User: My target is a 2OG-Fe(II) oxygenase from Gammaproteobacteria, possibly just one domain of it, and my starting design is a 69-residue minibinder. How does the design sit?
Target sequence: MINDFIRTDEISWITHNNLASCAWINWTESLQAYLNRRLFLGLFSFESHFAHYAKGDFYKRHKDAFKGEGNRVLSVVVYLHQQWSADDGGELVIYDKKSRIFAVVDNSEIKVIPSFGTIVIFLSEEFSHEVLPTKRDRYSIAGWFRLNNSIANNIDPPS
Starting sequence: MTITFIIRDDDGNRVRRTVDADDEEKVDEEFEELRRSRNYLIIQQFDDDFPPFRALAAATFGRRRRRRR

The predicted pose of the binder on its target:
């Protein structure tokens, strides 16, 4: 597989094929309803996969969605490591493009280590992000809440 | 359990606000601000015994023994 991520991370899409995946999907349905109520987003569906980064793997800075392309609205990352130190690398770094200050280093980036129980939710179109090179095996779940395509084009859909 | 919101203050500085998830009024206030600011960045930390995440970890790390290359 040619992948512009230039990495060997392995993914496995999560479906209703075992108890753990079913419990996860059920919980994400509750999360979807909650976020729809609180943020008025119109989230329609959720897809997610396990991700594995081997030592030295990374994910170059990117956005998960671009304006007018696809229907991803919210990116979700869940971390599964009971033990992770600052020296292990593999941080998620999130950049806020609307807050870039060119004249000063205001550190507009947010770093998150992949500690168990951490969930990060962010607007897929607004926040570029990367995974820094990891020094050990790194496991996570990445997922996306999506709109129905007809809802996503609520400004005069194409004829 | 807590919810951390990352927002921008009036001076454009990034700030972290952490609220008790059970404090419904404060949670409502933070979501109202998220809607206005278009900064939907939320970080939440769950306990080690949260069943959906614990089950996923068991499946993930148990599976690692079968993926040797």
């Amino acid at each position: 597989m040619i992948n512009d991520f230039i990495r060997t991370d392995e993914i496995s899409w999560i479906t209703h094929n075992n108890l753990a995946s079913c419990a996860w999907i059920n919980w994400t349905e509750s999360l979807q309803a909650y976020l729809n109520r609180r943020l008025f987003l119109g989230l329609f569906s959720f897809e997610s996969h396990f991700a594995h980064y081997a030592k030295g793997d990374f994910y170059k800075r990117h956005k998960d969605a671009f304006k007018g392309e696809g229907n991803r609205v919210l990116s979700v990352v869940v971390y599964l490591h009971q033990q992770w130190s600052a020296d292990d690398g593999g941080e998620l770094v999130i950049y806020d493009k609307k807050s870039r200050i060119f004249a000063v280093v205001d550190n507009s980036e947010i770093k998150v280590i992949p500690s168990f129980g951490t969930i990060v939710i962010f607007l897929s179109e607004e926040f570029s992000h990367e995974v820094l090179p990891t020094k050990r095996d790194r496991y996570s779940i990445a997922g996306w809440f999506r709109l129905n395509n007809s809802i996503a084009n609520n400004i005069d859909p194409p004829s | 359990m807590t919810i951390t919101f990352i927002i921008r203050d009036d001076d454009g500085n990034r700030v972290r606000r952490t609220v008790d998830a059970d404090d419904e009024e404060k949670v409502d206030e933070e979501f109202e601000e998220l809607r206005r600011s278009r900064n939907y960045l939320i970080i939440q930390q769950f306990d080690d015994d949260f069943p959906p995440f614990r089950a996923l970890a068991a499946a993930t790390f148990g599976r690692r023994r079968r993926r040797r290359r």

Reply: Three parts of the binder do most of the work. Its third strand, around residues 40 to 46, lines up with the target strand running from Gly117 to Leu123 and shares backbone hydrogen bonds with it. Its first helix places Phe31, Leu34 and Arg35 against the target's Arg38 and Leu39. Its second helix presses Phe53, Leu56 and Phe61 onto a greasy surface that includes the target's Trp24, Trp27 and Tyr139. Charge helps at the edges, where binder Arg8 pairs with target Asp96 and binder Asp28 with target Arg38. All of this, including every effect on binding discussed below, is a prediction drawn from modelled structures, not a laboratory measurement.

User: Start near the end of the chain. What does Arg67Leu do?

Reply: Computed binding stays about level, so the parent sequence is unchanged. Arg67 sits in the arginine-rich tail and has no steady partner on the target. Leu67 only grazes the target's Ile11 and Ser12. Swapping a charged side chain for a greasy one probably matters little where neither is held.

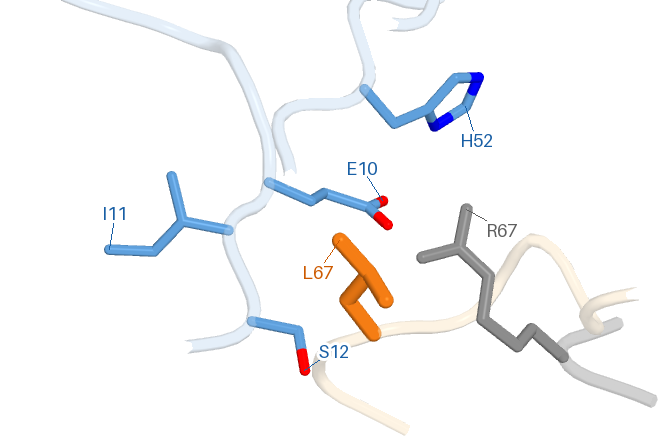
Arg67Leu, with the old side chain in gray, the new one in orange and the target's Glu10, Ile11, Ser12 and His52 in blue. Each close-up shows one of several predicted models, with close polar atoms joined by dashes; the text goes by what most predictions agree on, which may be fewer bonds.

User: And Leu56Ile, in the second helix?

Reply: This variant also scores about the same as the parent sequence, which stays as it is. Leu56 touches the target's Ala20, Trp24, Phe50 and Ile141. Ile56 keeps all of these except Trp24, while neighbouring Ala57 picks up target Leu80. The two side chains are equal in size and equally greasy, which likely explains the small effect.

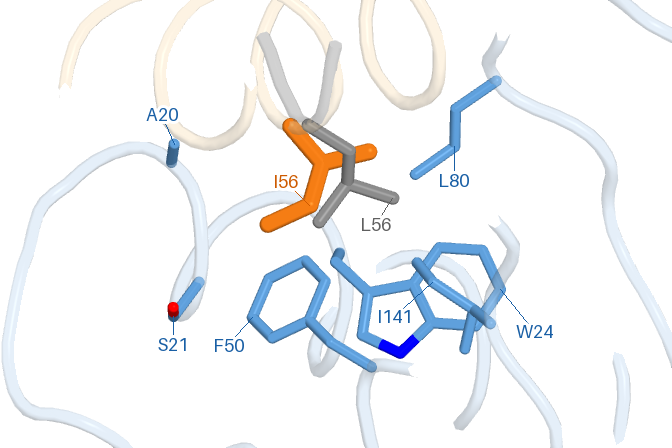
Leu56Ile beside the target's Ala20, Ser21, Trp24, Phe50, Leu80 and Ile141.

User: What about Asn39Ser, at the start of the third strand?

Reply: The modelled interface improves by a large margin, and Ser39 is carried forward into the parent sequence. Asn39 makes only glancing contact with the target's Asp96 and Phe127. Ser39 instead rests against target Glu126 and hydrogen-bonds to it. A small polar group meeting an acidic one is a plausible gain, though one new contact seems modest for so large a shift.

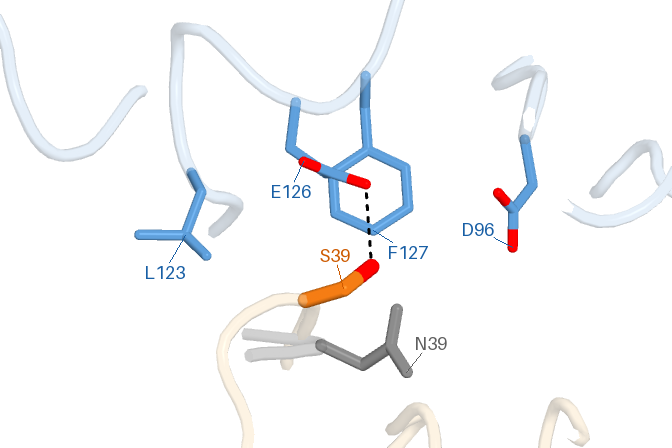
Asn39Ser with the target's Asp96, Leu123, Glu126 and Phe127.

User: With Ser39 in place, what does Ile43Trp do in the middle of that strand?

Reply: It is expected to reduce affinity sharply, so Ile43 stays. Ile43 packs on target Val120. Trp43 loses that contact and leans on Val112 and Thr118 instead. Nearby, Leu41 lets go of the target's Ile110 and Phe127, and Ala57 of Phe116. The indole is probably too large for this spot and disturbs its surroundings.

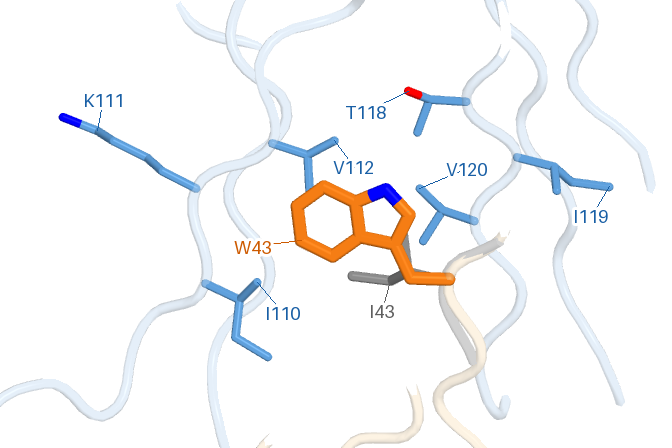
Ile43Trp among the target's Ile110, Lys111, Val112, Thr118, Ile119 and Val120.

User: Next, Arg35Tyr in the first helix?

Reply: This variant scores below the parent sequence, and Arg35 is kept. The arginine side chain hydrogen-bonds to the backbone of target Arg38 and lies along Arg38, Leu39 and Phe40. Tyr35 still covers Leu39 and Phe40 but drops Arg38 altogether. Losing that polar link may contribute, but Leu41 also loses target Ile110, so the cause isn't isolated.

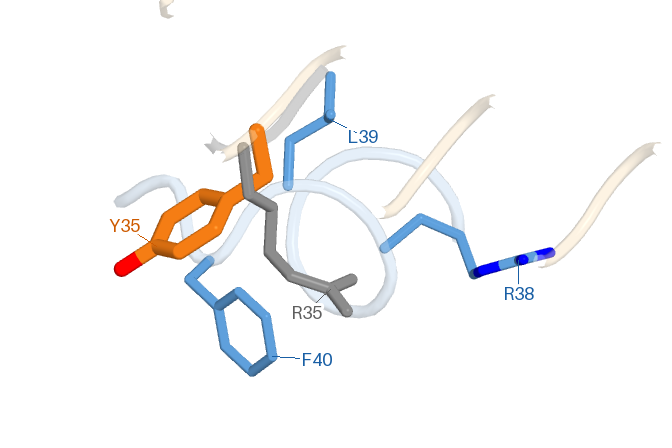
Arg35Tyr with the target's Arg38, Leu39 and Phe40.

User: How does Asp48Phe fare, in the loop after the third strand?

Reply: Computed binding goes down by a lot, and Asp48 remains. Asp48 itself does little, lightly meeting the target's Gln82 and Phe116. Phe48 finds no lasting partner, and contacts elsewhere disappear: Leu41 with target Phe127, Ile43 with Val120, and Phe46 with Trp27. A bulky aromatic ring here probably unsettles the neighbouring strand.

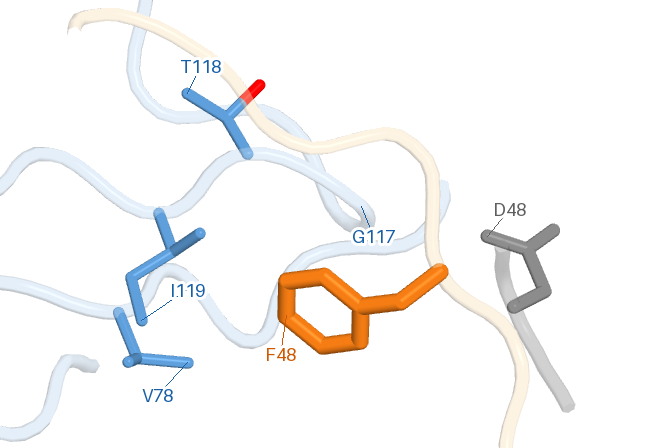
Asp48Phe, with the old binder laid onto the new pose, near the target's Val78, Gly117, Thr118 and Ile119.

User: Gln45Asn looks like a small change. Does it matter?

Reply: It is expected to hurt, so Gln45 stays. Gln45, on the third strand, both hydrogen-bonds to target Thr118 and packs against it. Asn45 keeps the hydrogen bond but loses the packing. Asparagine carries the same amide on a shorter side chain, so reduced reach is the likely reason.

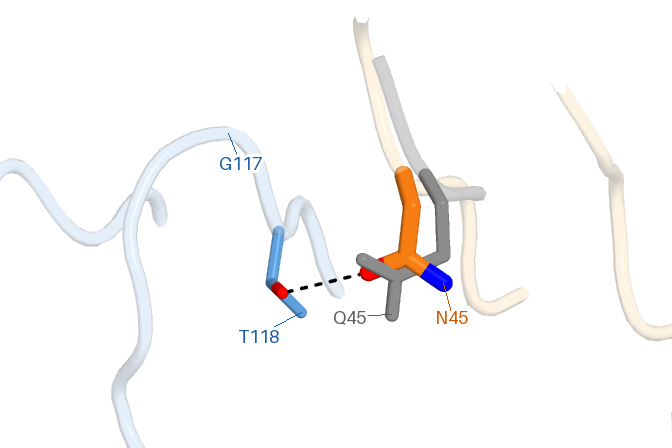
Gln45Asn beside the target's Gly117 and Thr118.

User: What happens with Tyr40Trp, next to Ser39?

Reply: The variant scores above the parent sequence, and Trp40 joins Ser39 in the new parent. Tyr40 packs on the target's Leu39 and Leu123. Trp40 holds both and adds Leu74. A larger aromatic surface suits this cluster of leucines, which probably accounts for the gain.

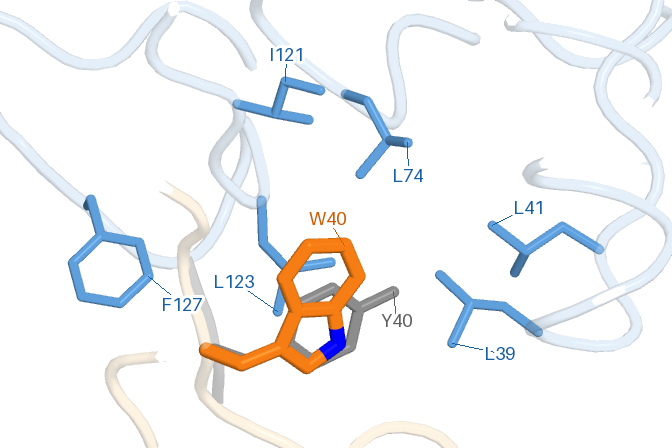
Tyr40Trp with the target's Leu39, Leu41, Leu74, Ile121, Leu123 and Phe127.

User: Now the second helix again: Thr60Glu?

Reply: There is no real change in the computed ranking, and Thr60 stays. Thr60 rests on target Tyr139, while Glu60 shifts to Phe50. Around it, Pro52 loses target Trp27 and Ala57 loses Phe116, but Arg64 forms a salt bridge with target Glu10 and Gln45 regains its packing on Thr118. These gains and losses may roughly cancel.

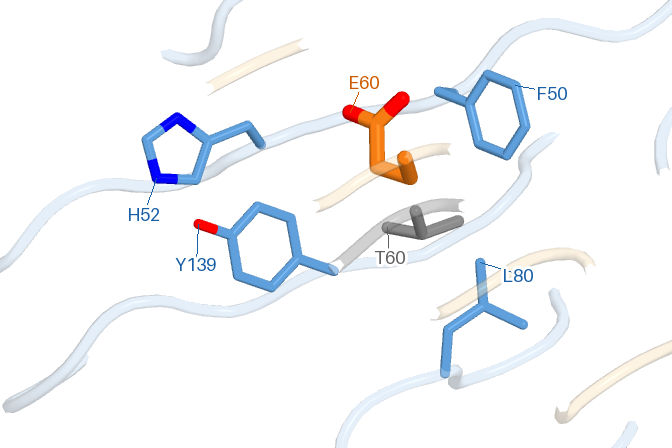
Thr60Glu near the target's Phe50, His52, Leu80 and Tyr139.

User: Back at position 43, what if the side chain shrinks, as in Ile43Ala?

Reply: The modelled interface deteriorates badly, and Ile43 is retained. Ala43 no longer reaches target Val120 and only brushes Ile119. A new salt bridge between binder Arg67 and target Glu10 doesn't make up for it. Trp43 and Ala43 err in opposite directions on size, yet both lose Val120, so that contact looks important.

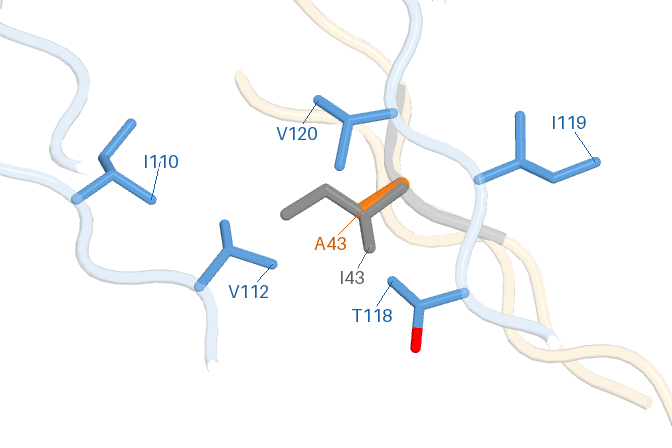
Ile43Ala among the target's Ile110, Val112, Thr118, Ile119 and Val120.

User: What does reversing a charge do, with Arg14Glu on the second strand?

Reply: It is expected to reduce affinity, and Arg14 stays. In the parent sequence, Arg14 forms a salt bridge with target Asp96. Glu14 puts a negative charge close to that same aspartate, so repulsion replaces attraction. Ser39 also loses its contact with target Glu126, so the charge swap may not be the whole story.

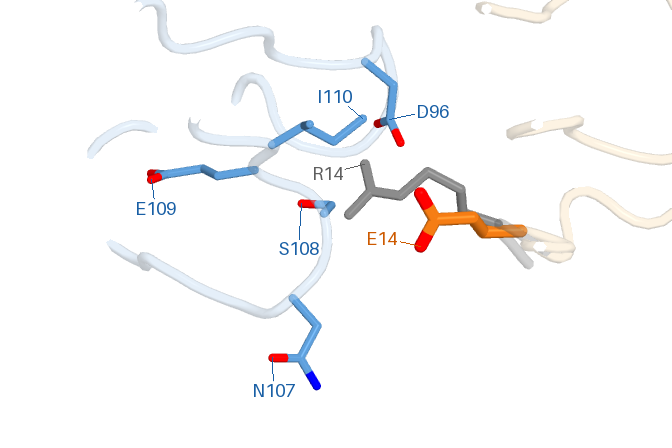
Arg14Glu with the target's Asp96, Asn107, Ser108, Glu109 and Ile110.

User: Position 43 once more, with the milder Ile43Val?

Reply: Binding is predicted to hold about steady, and Ile43 remains in the parent sequence. Val43 still packs on target Val120. It is slightly smaller than isoleucine but just as greasy, and it keeps the contact that Ala43 and Trp43 both lose.

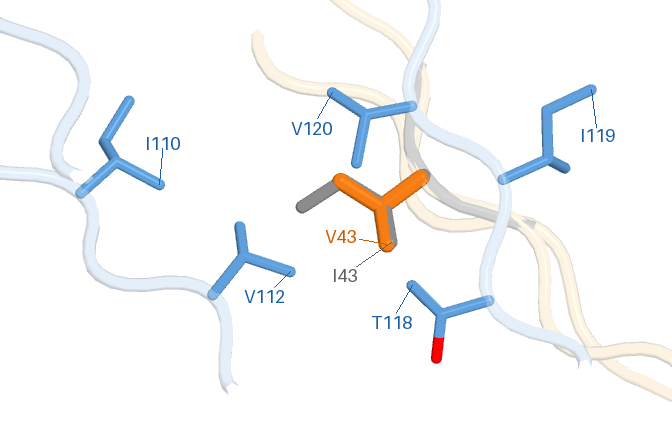
Ile43Val among the target's Ile110, Val112, Thr118, Ile119 and Val120.

User: And its neighbour, Ile42Asn?

Reply: This one is expected to hurt badly, so Ile42 is kept. Oddly, the direct contact survives: residue 42 shares backbone hydrogen bonds with target Ile121 before and after. Farther away, Phe53 loses target Trp27 and Thr60 loses Tyr139. The contacts don't fully explain the drop. A polar side chain in place of a greasy one may upset the binder's own packing, but that is only an inference.

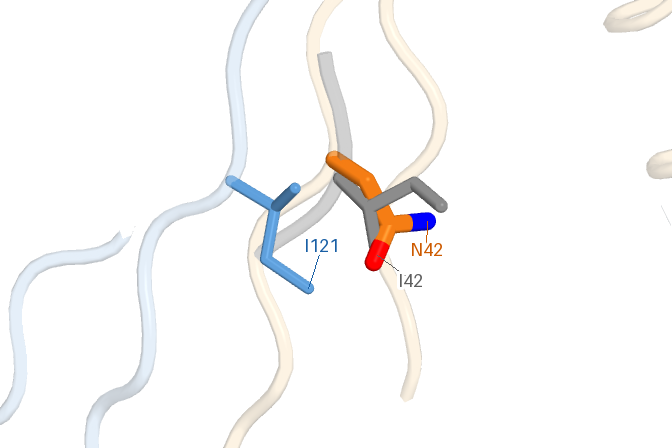
Ile42Asn beside the target's Ile121.

User: If Trp43 is too much, what about Ile43Phe?

Reply: Its score is about the same as the parent's, and Ile43 stays. Phe43 keeps target Val120 and also touches Val112 and Thr118. So an aromatic ring is tolerated here when Val120 stays covered, though the extra contacts bring no clear benefit.

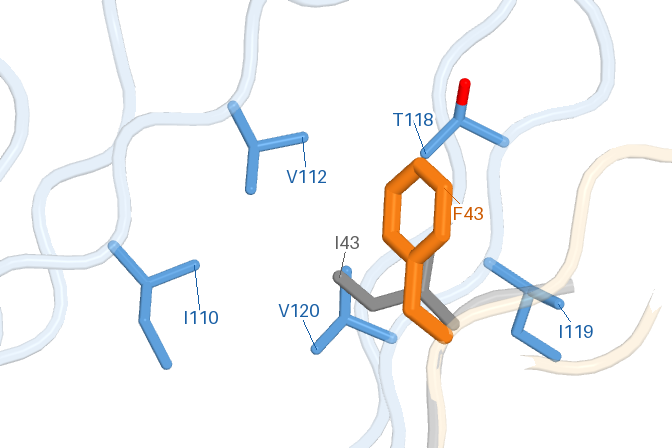
Ile43Phe among the target's Ile110, Val112, Thr118, Ile119 and Val120.

User: In the first helix, what does Leu34Tyr do?

Reply: Computed binding falls steeply, and Leu34 stays. Leu34 packs on target Leu39, whereas Tyr34 settles on nothing. Ser39 loses its hold on target Glu126 too, while Arg14 gains packing on Asp96. Tyrosine is larger and more polar than leucine, which probably suits this greasy contact poorly.

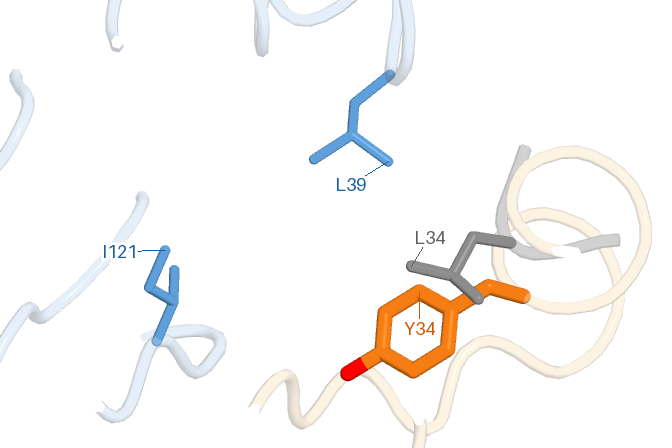
Leu34Tyr with the target's Leu39 and Ile121.

User: Phe31Met is in the same helix. What is its effect?

Reply: The ranking hardly moves, and Phe31 stays. Met31 packs on the same three target residues as Phe31: Tyr34, Arg38 and Leu39. Both side chains are large and greasy, which fits the even result. Arg35 loses its hydrogen bond to the backbone of target Arg38 here without a clear penalty, so that bond alone may not explain the Tyr35 result.

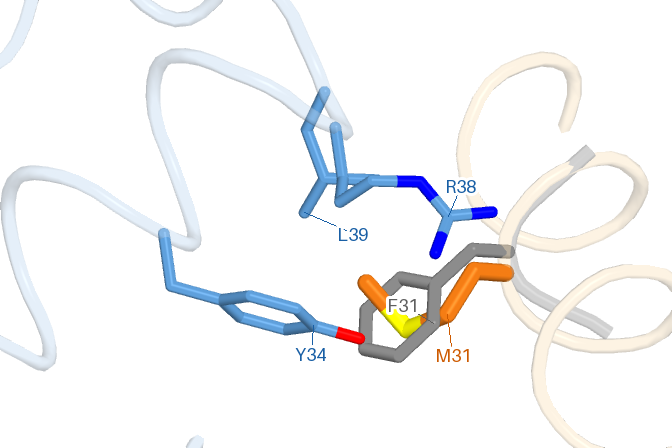
Phe31Met with the target's Tyr34, Arg38 and Leu39.

User: Position 45 again, this time with a big ring: Gln45Trp?

Reply: The variant scores below the parent sequence, and Gln45 is kept. Trp45 packs on target Thr118 but gives up the hydrogen bonds that Gln45 makes to Thr118 and to the backbone of Phe116. Asn45 keeps a hydrogen bond and loses packing; Trp45 does the reverse. Glutamine probably works because it offers both.

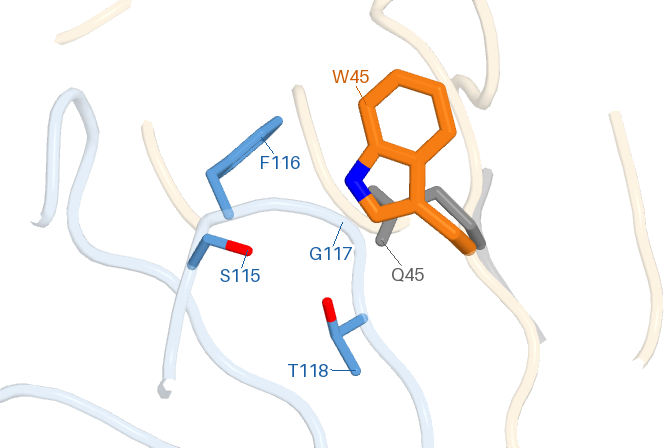
Gln45Trp beside the target's Ser115, Phe116, Gly117 and Thr118.

User: And Ala59Leu, in the second helix?

Reply: It is expected to enhance affinity, and Leu59 enters the parent sequence. Ala59 barely reaches target Ala20. Leu59 packs on Asn18, Ala20 and Phe50. A longer greasy side chain most likely fills space that alanine leaves open.

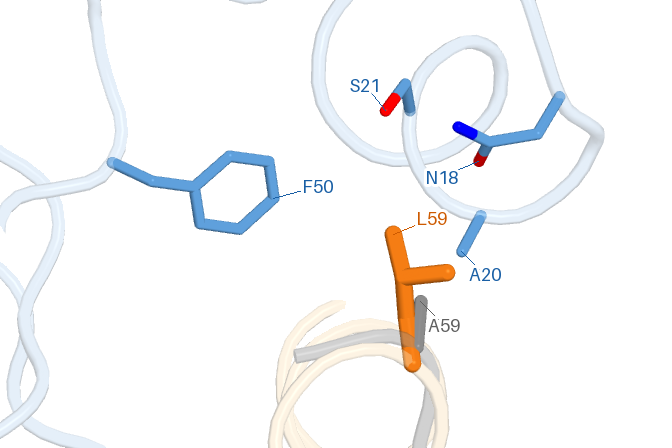
Ala59Leu with the target's Asn18, Ala20, Ser21 and Phe50.

User: Where does that leave the design?

Reply: The best design combines Asn39Ser, Tyr40Trp and Ala59Leu, and its computed binding is far above that of the starting design. In the final model Ser39 still packs on target Glu126, although the hydrogen bond seen earlier is no longer there. Arg8 and Arg14 both pair with target Asp96, and Arg64 pairs with target Asp137.
Final sequence: MTITFIIRDDDGNRVRRTVDADDEEKVDEEFEELRRSRSWLIIQQFDDDFPPFRALAALTFGRRRRRRR

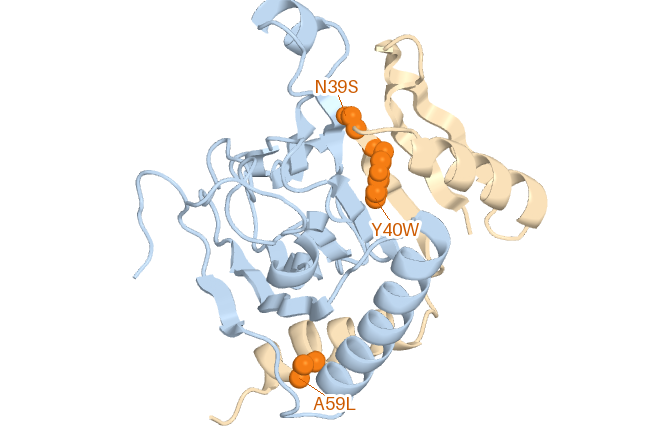
The whole final complex, with the target in pale blue, the binder in pale orange and the side chains that differ from the start as orange spheres.

User: So what does this target want from a binder?

Reply: The predictions favor a greasy, well-fitted third strand. Position 43 needs a hydrophobic side chain that covers target Val120: Ile, Val and Phe all serve, while Ala and Trp lose it. Position 40 favors Trp against the target's leucines, and position 45 favors Gln, which both packs and hydrogen-bonds. Ile42 is best left greasy, for reasons the contacts don't settle. Ser39 is favored beside target Glu126.

In the helices, the predictions favor Leu34 against target Leu39, a large greasy residue at 31, Leu or Ile at 56, and Leu at 59 to fill space near Ala20 and Phe50. Arg35 looks better than Tyr, though the cause is unclear. Positive charge suits position 14, facing target Asp96, with the caveat that the Glu14 variant disturbs Ser39 as well. Positions 60 and 67 tolerate the changes tried.

What to avoid is a bulky ring in the loop at 48, a negative charge near Asp96, and any swap on the central strand that gives up an existing contact merely to add size.